The target is a bacterial L-rhamnose mutarotase, an enzyme that interconverts the α and β forms of rhamnose. The site is a patch of β-strands and their flanking loops, and the binder is a nanobody.

Target sequence: MLRKAFVMQVYPDCHETYQQRHSPVWPELEQTLKAHGAHHYSIYLDEQRSLLFACVEIESEERWEAIAQTEICQRWWASMRELMPSNADNSPVSQPLKPVFYLE

Starting nanobody: QVQLQESGGGLVQPGGSLRLSCAASGTGALVLNMGWYRQAPGKERELVASILLNDKTKYAESVEGRFTISRDNVKNTLYLQMNSLKPEDTAMYYCRDLVTRSWGQGTQVTVSS

Backbone model:
């Protein structure tokens, strides 16, 4: 298992909508994430700074990266584009974080 | 509430250089997803350069190669280095936080002989 963490931002007036759209995410997206080996995927919001901190455990980088090529992920990104800074392919602008501590 | 304050504008001859600064202050102020815009008299504001939280940058075609956007996260300050200035670059320059959509008050850049 590899652990990944990354930071994103969400627009300040979109905090509630962001949360609602993850309560729950689309069933096909959930299924796709699990099928590609994603586990313990959590996202935390710093409301004051409009920062999102995401953590996920993945079985492999290759399978994780393959999620981006799925139609369901591309549809999800397009639907979320209006809520947050996004790249040309609609994926969220994100920055990987350096791991510094983990306790089982 | 984030507040943005630009500085560093002024009068400069064609071919000269200026460095603009934008200081961010207030609770939760950060310079992560930021842009520089400019507005010439009678025209709409246009994006000049942007820098995203992952350090990706984008430039208007008219300034690419001459302008450089950067930031200092310790000082919460955004910069625009403007080289090889032309009369067409004359405008009021604004910084913008692309997430909060806050604007600064602007700093005037005038390029004239």
């Amino acid at each position: 298992m590899l652990r990944k963490a990354f930071v994103m931002q969400v627009y300040p007036d979109c905090h509630e909508t962001y949360q609602q759209r993850h309560s729950p995410v689309w069933p096909e997206l959930e299924q796709t994430l699990k099928a590609h080996g994603a586990h313990h995927y959590s996202i935390y919001l710093d409301e004051q700074r409009s920062l999102l901190f995401a953590c996920v455990e993945i079985e492999s980088e290759e399978r994780w990266e393959a999620i981006a090529q799925t139609e369901i992920c591309q549809r999800w990104w397009a639907s979320m584009r209006e809520l947050m800074p996004s790249n040309a392919d609609n994926s969220p602008v994100s920055q990987p974080l350096k791991p510094v501590f983990y306790l089982e | 509430q984030v507040q943005l304050q630009e500085s560093g504008g002024g009068l400069v001859q064609p071919g000269g250089s200026l460095r603009l600064s934008c200081a961010a202050s207030g609770t939760g102020a950060l310079v992560l997803n930021m842009g520089w815009y400019r507005q010439a008299p009678g025209k709409e504001r246009e994006l000049v350069a942007s820098i995203l939280l992952n350090d990706k940058t984008k430039y208007a075609e008219s300034v690419e190669g001459r302008f450089t956007i950067s930031r200092d996260n310790v000082k919460n300050t955004l910069y625009l280095q403007m080289n090889s200035l032309k009369p067409e670059d004359t405008a009021m320059y604004y910084c913008r936080d692309l997430v909060t959509r806050s604007w600064g008050q602007g700093t005037q850049v005038t390029v004239s002989s």

Every structure here, and every gain or loss, comes from computation rather than measurement. Numbering is sequential along each chain, and residues belong to the nanobody unless marked as the target's.

At the start, CDR1 rests against target Gln48, Arg49 and Leu51 and hydrogen-bonds to target Gln9. CDR2 covers target Val7, Met8, Val93 and Gln95, while CDR3 reaches target Gln9, Tyr11, Pro12, Asp13 and Pro85. This nanobody is the first working design, the parent and yardstick for each new design until a better one replaces it.

The first design has phenylalanine in place of Leu53, tyrosine in place of Asn54 and aspartate in place of Lys56, and is predicted to bind far more weakly. Of these CDR2 residues, only Leu53 was well packed, against target Val7, Met8, Val93 and Gln95. No reliable binding mode remains, and the mutations' effects cannot be separated.

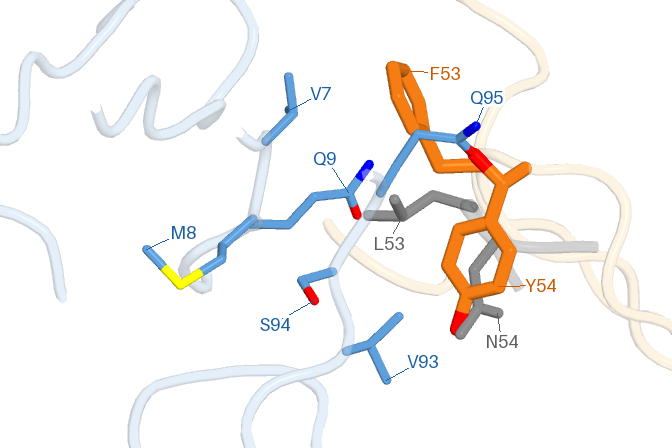
Phenylalanine 53 and tyrosine 54 near target Val7 and Val93, with old side chains gray, new ones orange and target residues blue. Dashes in these pictures mark polar contacts in a single prediction; a bond that most other predictions lack is treated as absent in the text.

Glutamate in place of Asn54 is computed to be very unfavorable. The asparagine only grazed target Val93, Ser94 and Gln95, so lost contacts do not explain why the complex becomes uncertain.

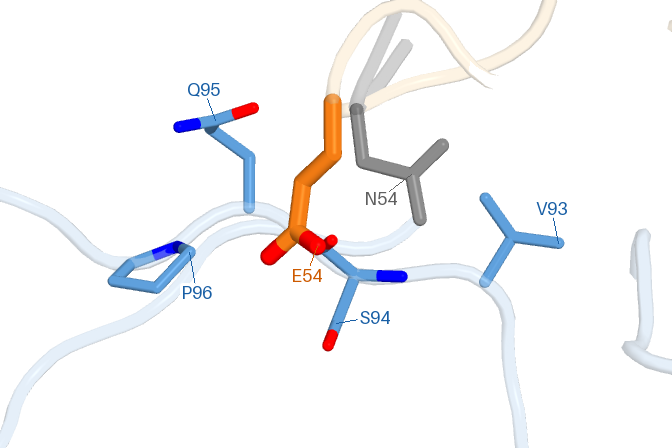
Glutamate in place of Asn54, near target Val93 to Pro96.

With phenylalanine in place of Leu30, threonine in place of Lys56 and lysine in place of Arg101, the modelled interface deteriorates. Phe30 keeps target Arg49 but loses target Leu51, and Thr56 makes no lasting contact. Lys101, though still positive, does not reproduce the salt bridge to target Asp13.

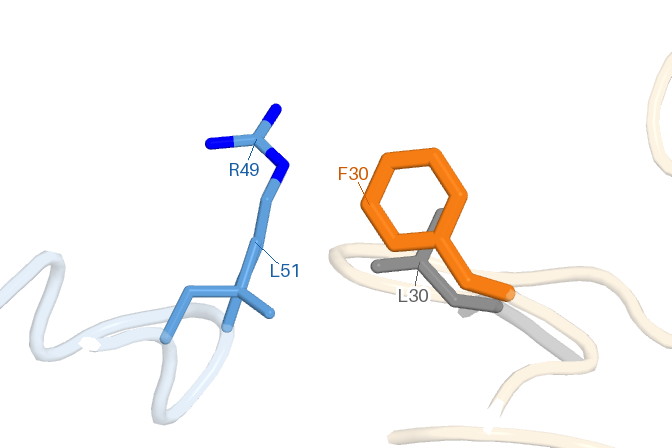
Phenylalanine in place of Leu30, near target Arg49 and Leu51.

Tyrosine in place of Leu53 is predicted to be strongly deleterious. The nanobody can no longer be placed reliably, suggesting that the spot over target Val7 and Met8 suits a compact aliphatic group better than a large ring.

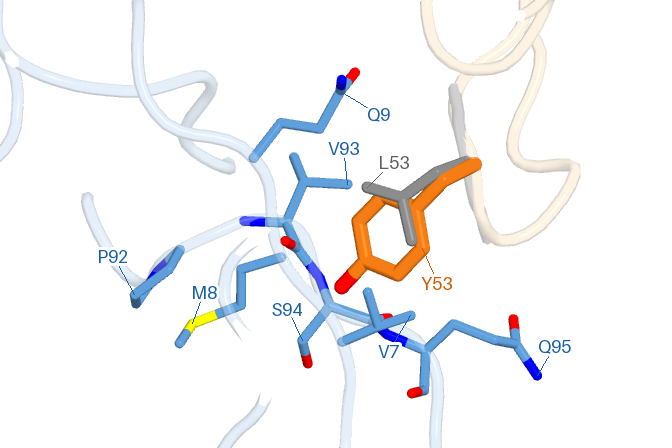
Tyrosine 53 overlaid on the earlier pose, near target Val7, Met8 and Gln95.

Asparagine in place of both Leu53 and Arg101 is computed to be highly unfavorable. A hydrophobic contact and a salt-bridging charge are removed together, and no convincing complex forms.

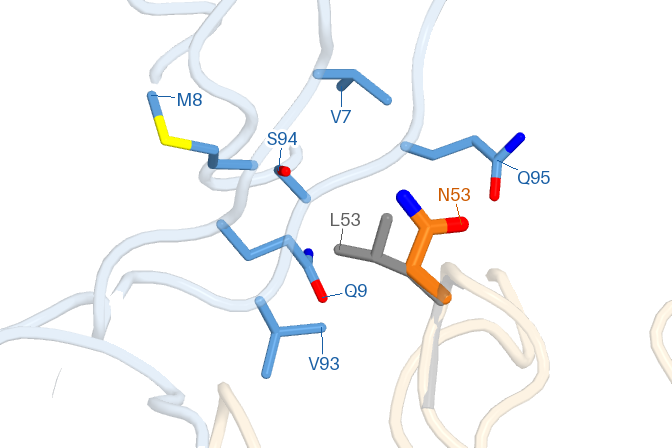
Asparagine 53 overlaid on the earlier pose, near target Val7, Met8 and Gln95.

With asparagine in place of Gly28 and isoleucine in place of Thr100, the modelled interface improves. In CDR1, glycine hardly reached target Gln48 and Arg49, whereas Asn28 hydrogen-bonds to both and lies against the arginine. Ile100 has less contact with target Pro12 than threonine had, and some packing is lost elsewhere, so Asn28 is the likelier contributor, though unproven. Both mutations enter the working design.

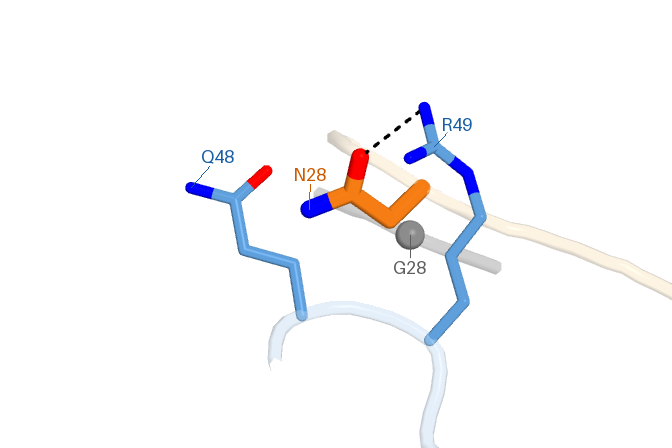
Asparagine in place of Gly28, near target Gln48 and Arg49.

A design with serine in place of Leu32 is predicted to bind much more weakly. The leucine only brushed target Gln9 and Leu51, yet without it the binding mode is undefined. Its hydrophobic bulk may support the shape of CDR1.

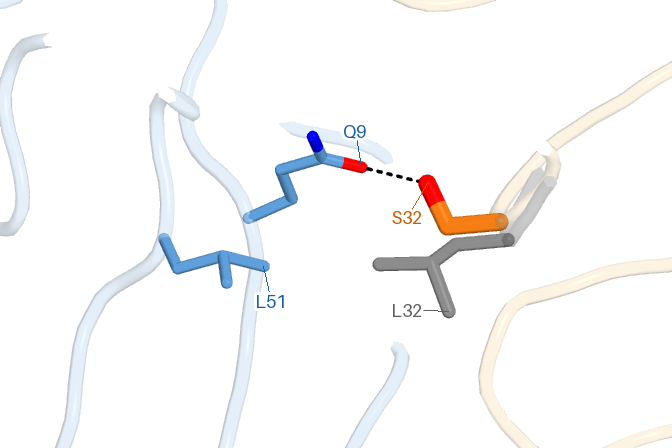
Serine in place of Leu32, near target Gln9 and Leu51.

Alanine in place of Leu30, tyrosine in place of Leu52 and glycine in place of Arg101 make the modelled interface deteriorate sharply. The old residues engaged target Arg49, Val93, Tyr11 and Asp13. With all three loops altered and no dependable structure, the cause stays open.

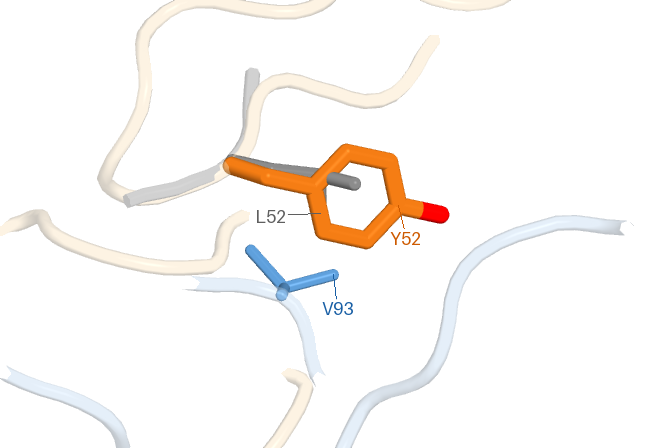
Tyrosine in place of Leu52, near target Val93.

Threonine in place of Leu30, serine in place of Asn33 and arginine in place of Leu52 are together computed to be favorable. Thr30 gives up target Arg49, while Ser33 preserves the hydrogen bond to target Gln9. Arginine offers both a hydrocarbon stem and a polar tip: Arg52 keeps the packing against target Val93 and adds a hydrogen bond to the backbone of target Ser86. Elsewhere, Leu32 settles against target Leu51, and Leu53 against target Gln9. All three mutations are carried forward.

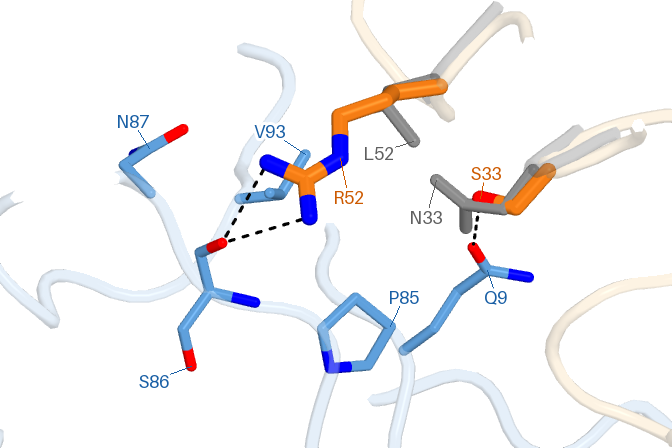
Arginine 52 and serine 33, near target Gln9, Ser86 and Val93.

With glutamine in place of Arg52 and tryptophan in place of Arg101, the nanobody is predicted to bind more weakly. The shorter Gln52 still meets target Val93 but loses the bond to target Ser86, and Trp101 only skims target Tyr11, where arginine packed. A new hydrogen bond from Asn54 to the backbone of target Ser94 apparently does not compensate.

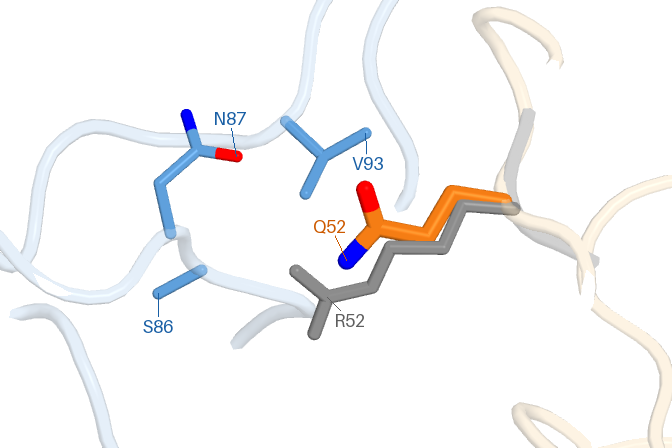
Glutamine in place of Arg52, near target Ser86, Asn87 and Val93.

Aspartate in place of Asn54 is predicted to be beneficial and joins the working design. The contacts do not show why, since packing against target Val93 loosens and Arg52 loses its bond to target Ser86. Glutamate, with the same charge, fared badly in an earlier background, so short length may matter here.

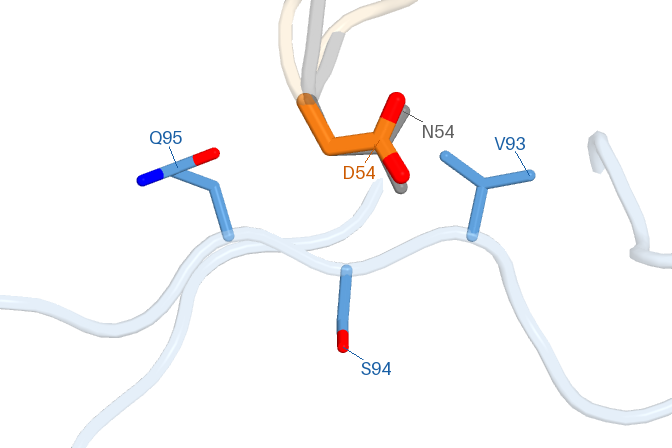
Aspartate in place of Asn54, near target Val93, Ser94 and Gln95.

Lysine in place of Arg52, asparagine in place of Asp54 and phenylalanine in place of Val99 are computed to be very unfavorable. No trustworthy complex emerges. Besides undoing the previous gain, the design removes an arginine that now hydrogen-bonds to target Asn87, and puts a rigid ring where valine fitted against target Gln9, Tyr11 and Pro85.

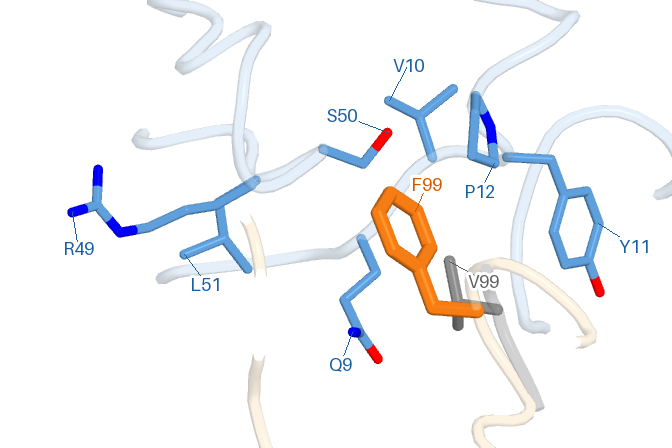
Phenylalanine 99 overlaid on the earlier pose, near target Gln9, Tyr11 and Pro12.

A design with tyrosine in place of both Asn28 and Ser33, and methionine in place of Val99, is predicted to bind more tightly. Tyr28 lies against target Gln48 and Arg49 without the former hydrogen bonds. Tyr33 trades the bond to target Gln9 for contact with target Pro85, a common pairing of aromatic ring and proline. Flexible Met99 retains valine's partners. Added packing may outweigh the lost bonds, and the trio is kept.

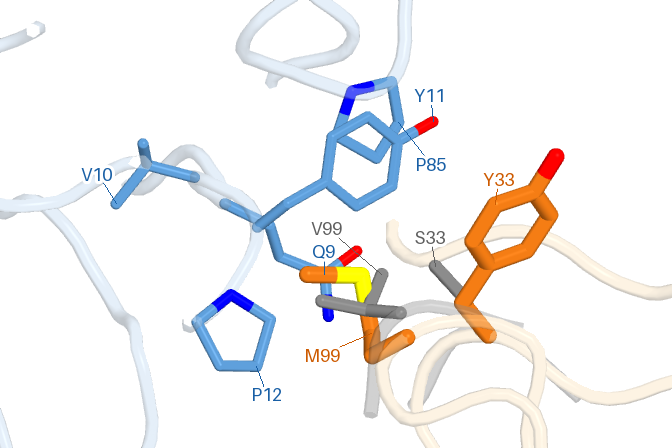
Methionine 99 and tyrosine 33, near target Gln9, Tyr11 and Pro85.

With tyrosine in place of Leu53, leucine in place of Asp54 and arginine in place of Leu98, the modelled interface deteriorates severely. Leu98 had only marginal contact with target Tyr11, while the other two were packed against the target. The placement becomes unreliable, as it did with Tyr53 alone.

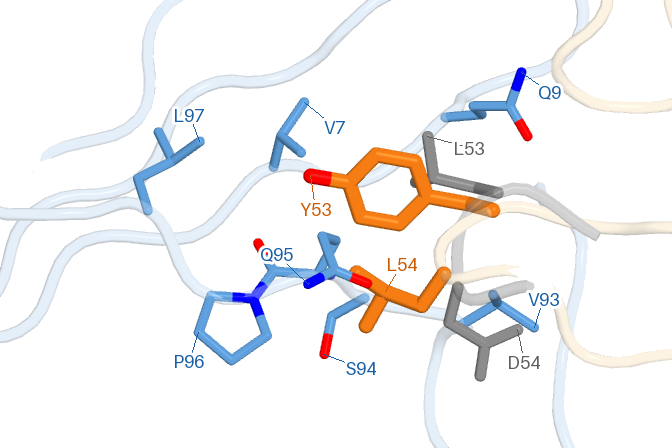
Tyrosine 53 and leucine 54 overlaid on the earlier pose, near target Val7, Val93 and Gln95.

Arginine in place of Leu32 is predicted to be highly deleterious. The hydrophobic partner of target Leu51 is gone, and no clear binding mode survives. A positive charge near target Arg49 may hurt, but serine's similar result points to the loss of leucine itself.

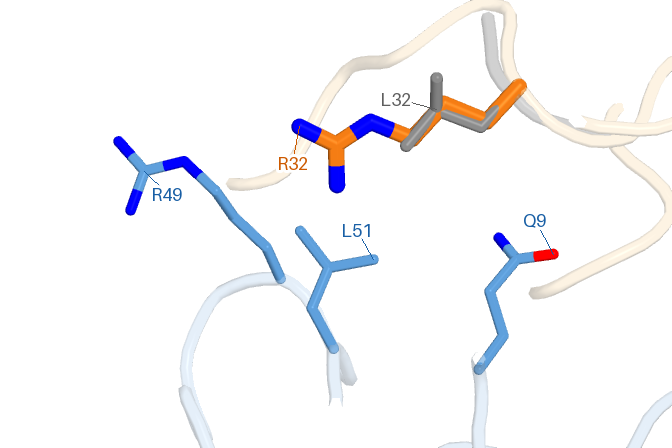
Arginine 32 overlaid on the earlier pose, near target Gln9, Arg49 and Leu51.

Leucine in place of Tyr28 is computed to be unfavorable. Both contact target Gln48 and Arg49, so the partners alone give no explanation. These polar residues may prefer a flat side chain with a polar group, as tyrosine and asparagine provide.

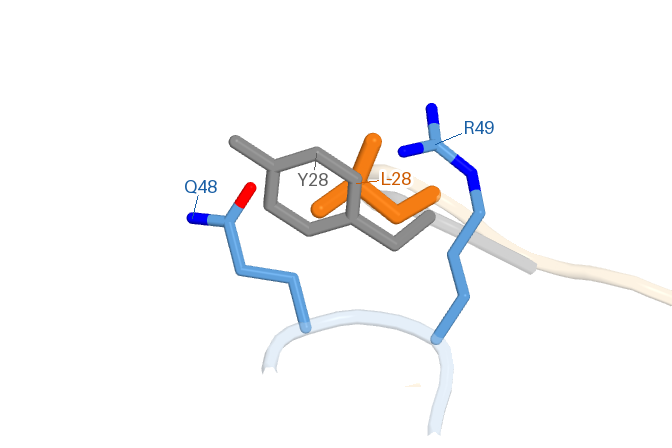
Leucine in place of Tyr28, near target Gln48 and Arg49.

With phenylalanine in place of Leu53, glutamate in place of Asp54 and methionine in place of Ile100, the nanobody is predicted to bind far more weakly. Phe53 keeps leucine's partners and adds target Val93, Glu54 loosens from that valine, and Met100 gains packing with target Pro12. These shifts hardly explain so large a loss, though enlarging position 53 or 54 was also costly before.

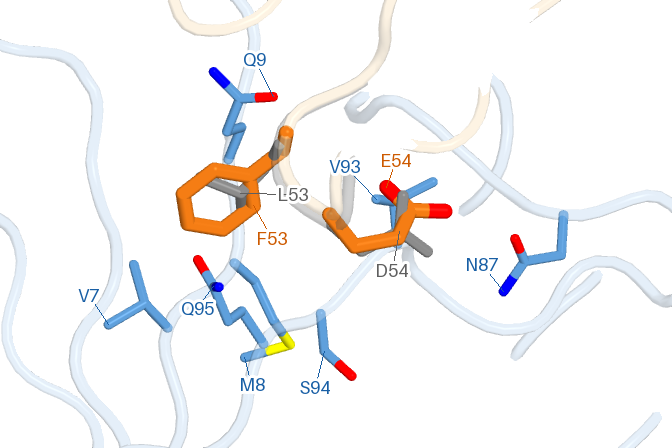
Phenylalanine 53 and glutamate 54, near target Val7, Val93 and Gln95.

The best design overall is the one that introduces Tyr28, Tyr33 and Met99, and it also inherits Thr30, Arg52, Asp54 and Ile100. Its interface is modelled with confidence, and it is predicted to bind far more tightly than the starting nanobody.

Final sequence: QVQLQESGGGLVQPGGSLRLSCAASGTYATVLYMGWYRQAPGKERELVASIRLDDKTKYAESVEGRFTISRDNVKNTLYLQMNSLKPEDTAMYYCRDLMIRSWGQGTQVTVSS

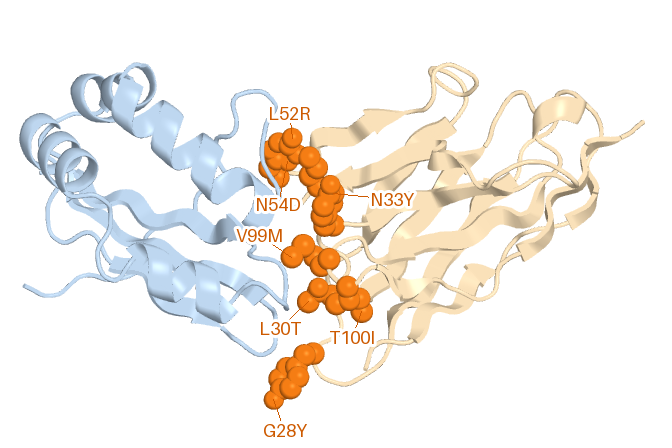
The final complex, with the target pale blue, the nanobody pale orange and side chains that differ from the start as orange spheres.

Against this target, the predictions favor two leucines: Leu53 over target Val7, Met8, Gln9 and Gln95, and Leu32 against target Leu51. Around them, they favor tyrosine at 28 beside target Gln48 and Arg49, and a short aspartate at 54 beside target Val93. Three more choices are supported only in combination with other mutations: arginine at 52, reaching target Asn87 and Val93; tyrosine at 33, on target Pro85; and methionine at 99, against target Gln9, Tyr11 and Pro85. The predictions argue against aromatic residues at 53, polar or charged ones at 32 and longer side chains at 54. Arg101 is also best left alone, since every design that replaces it fares worse, although none changes it in isolation.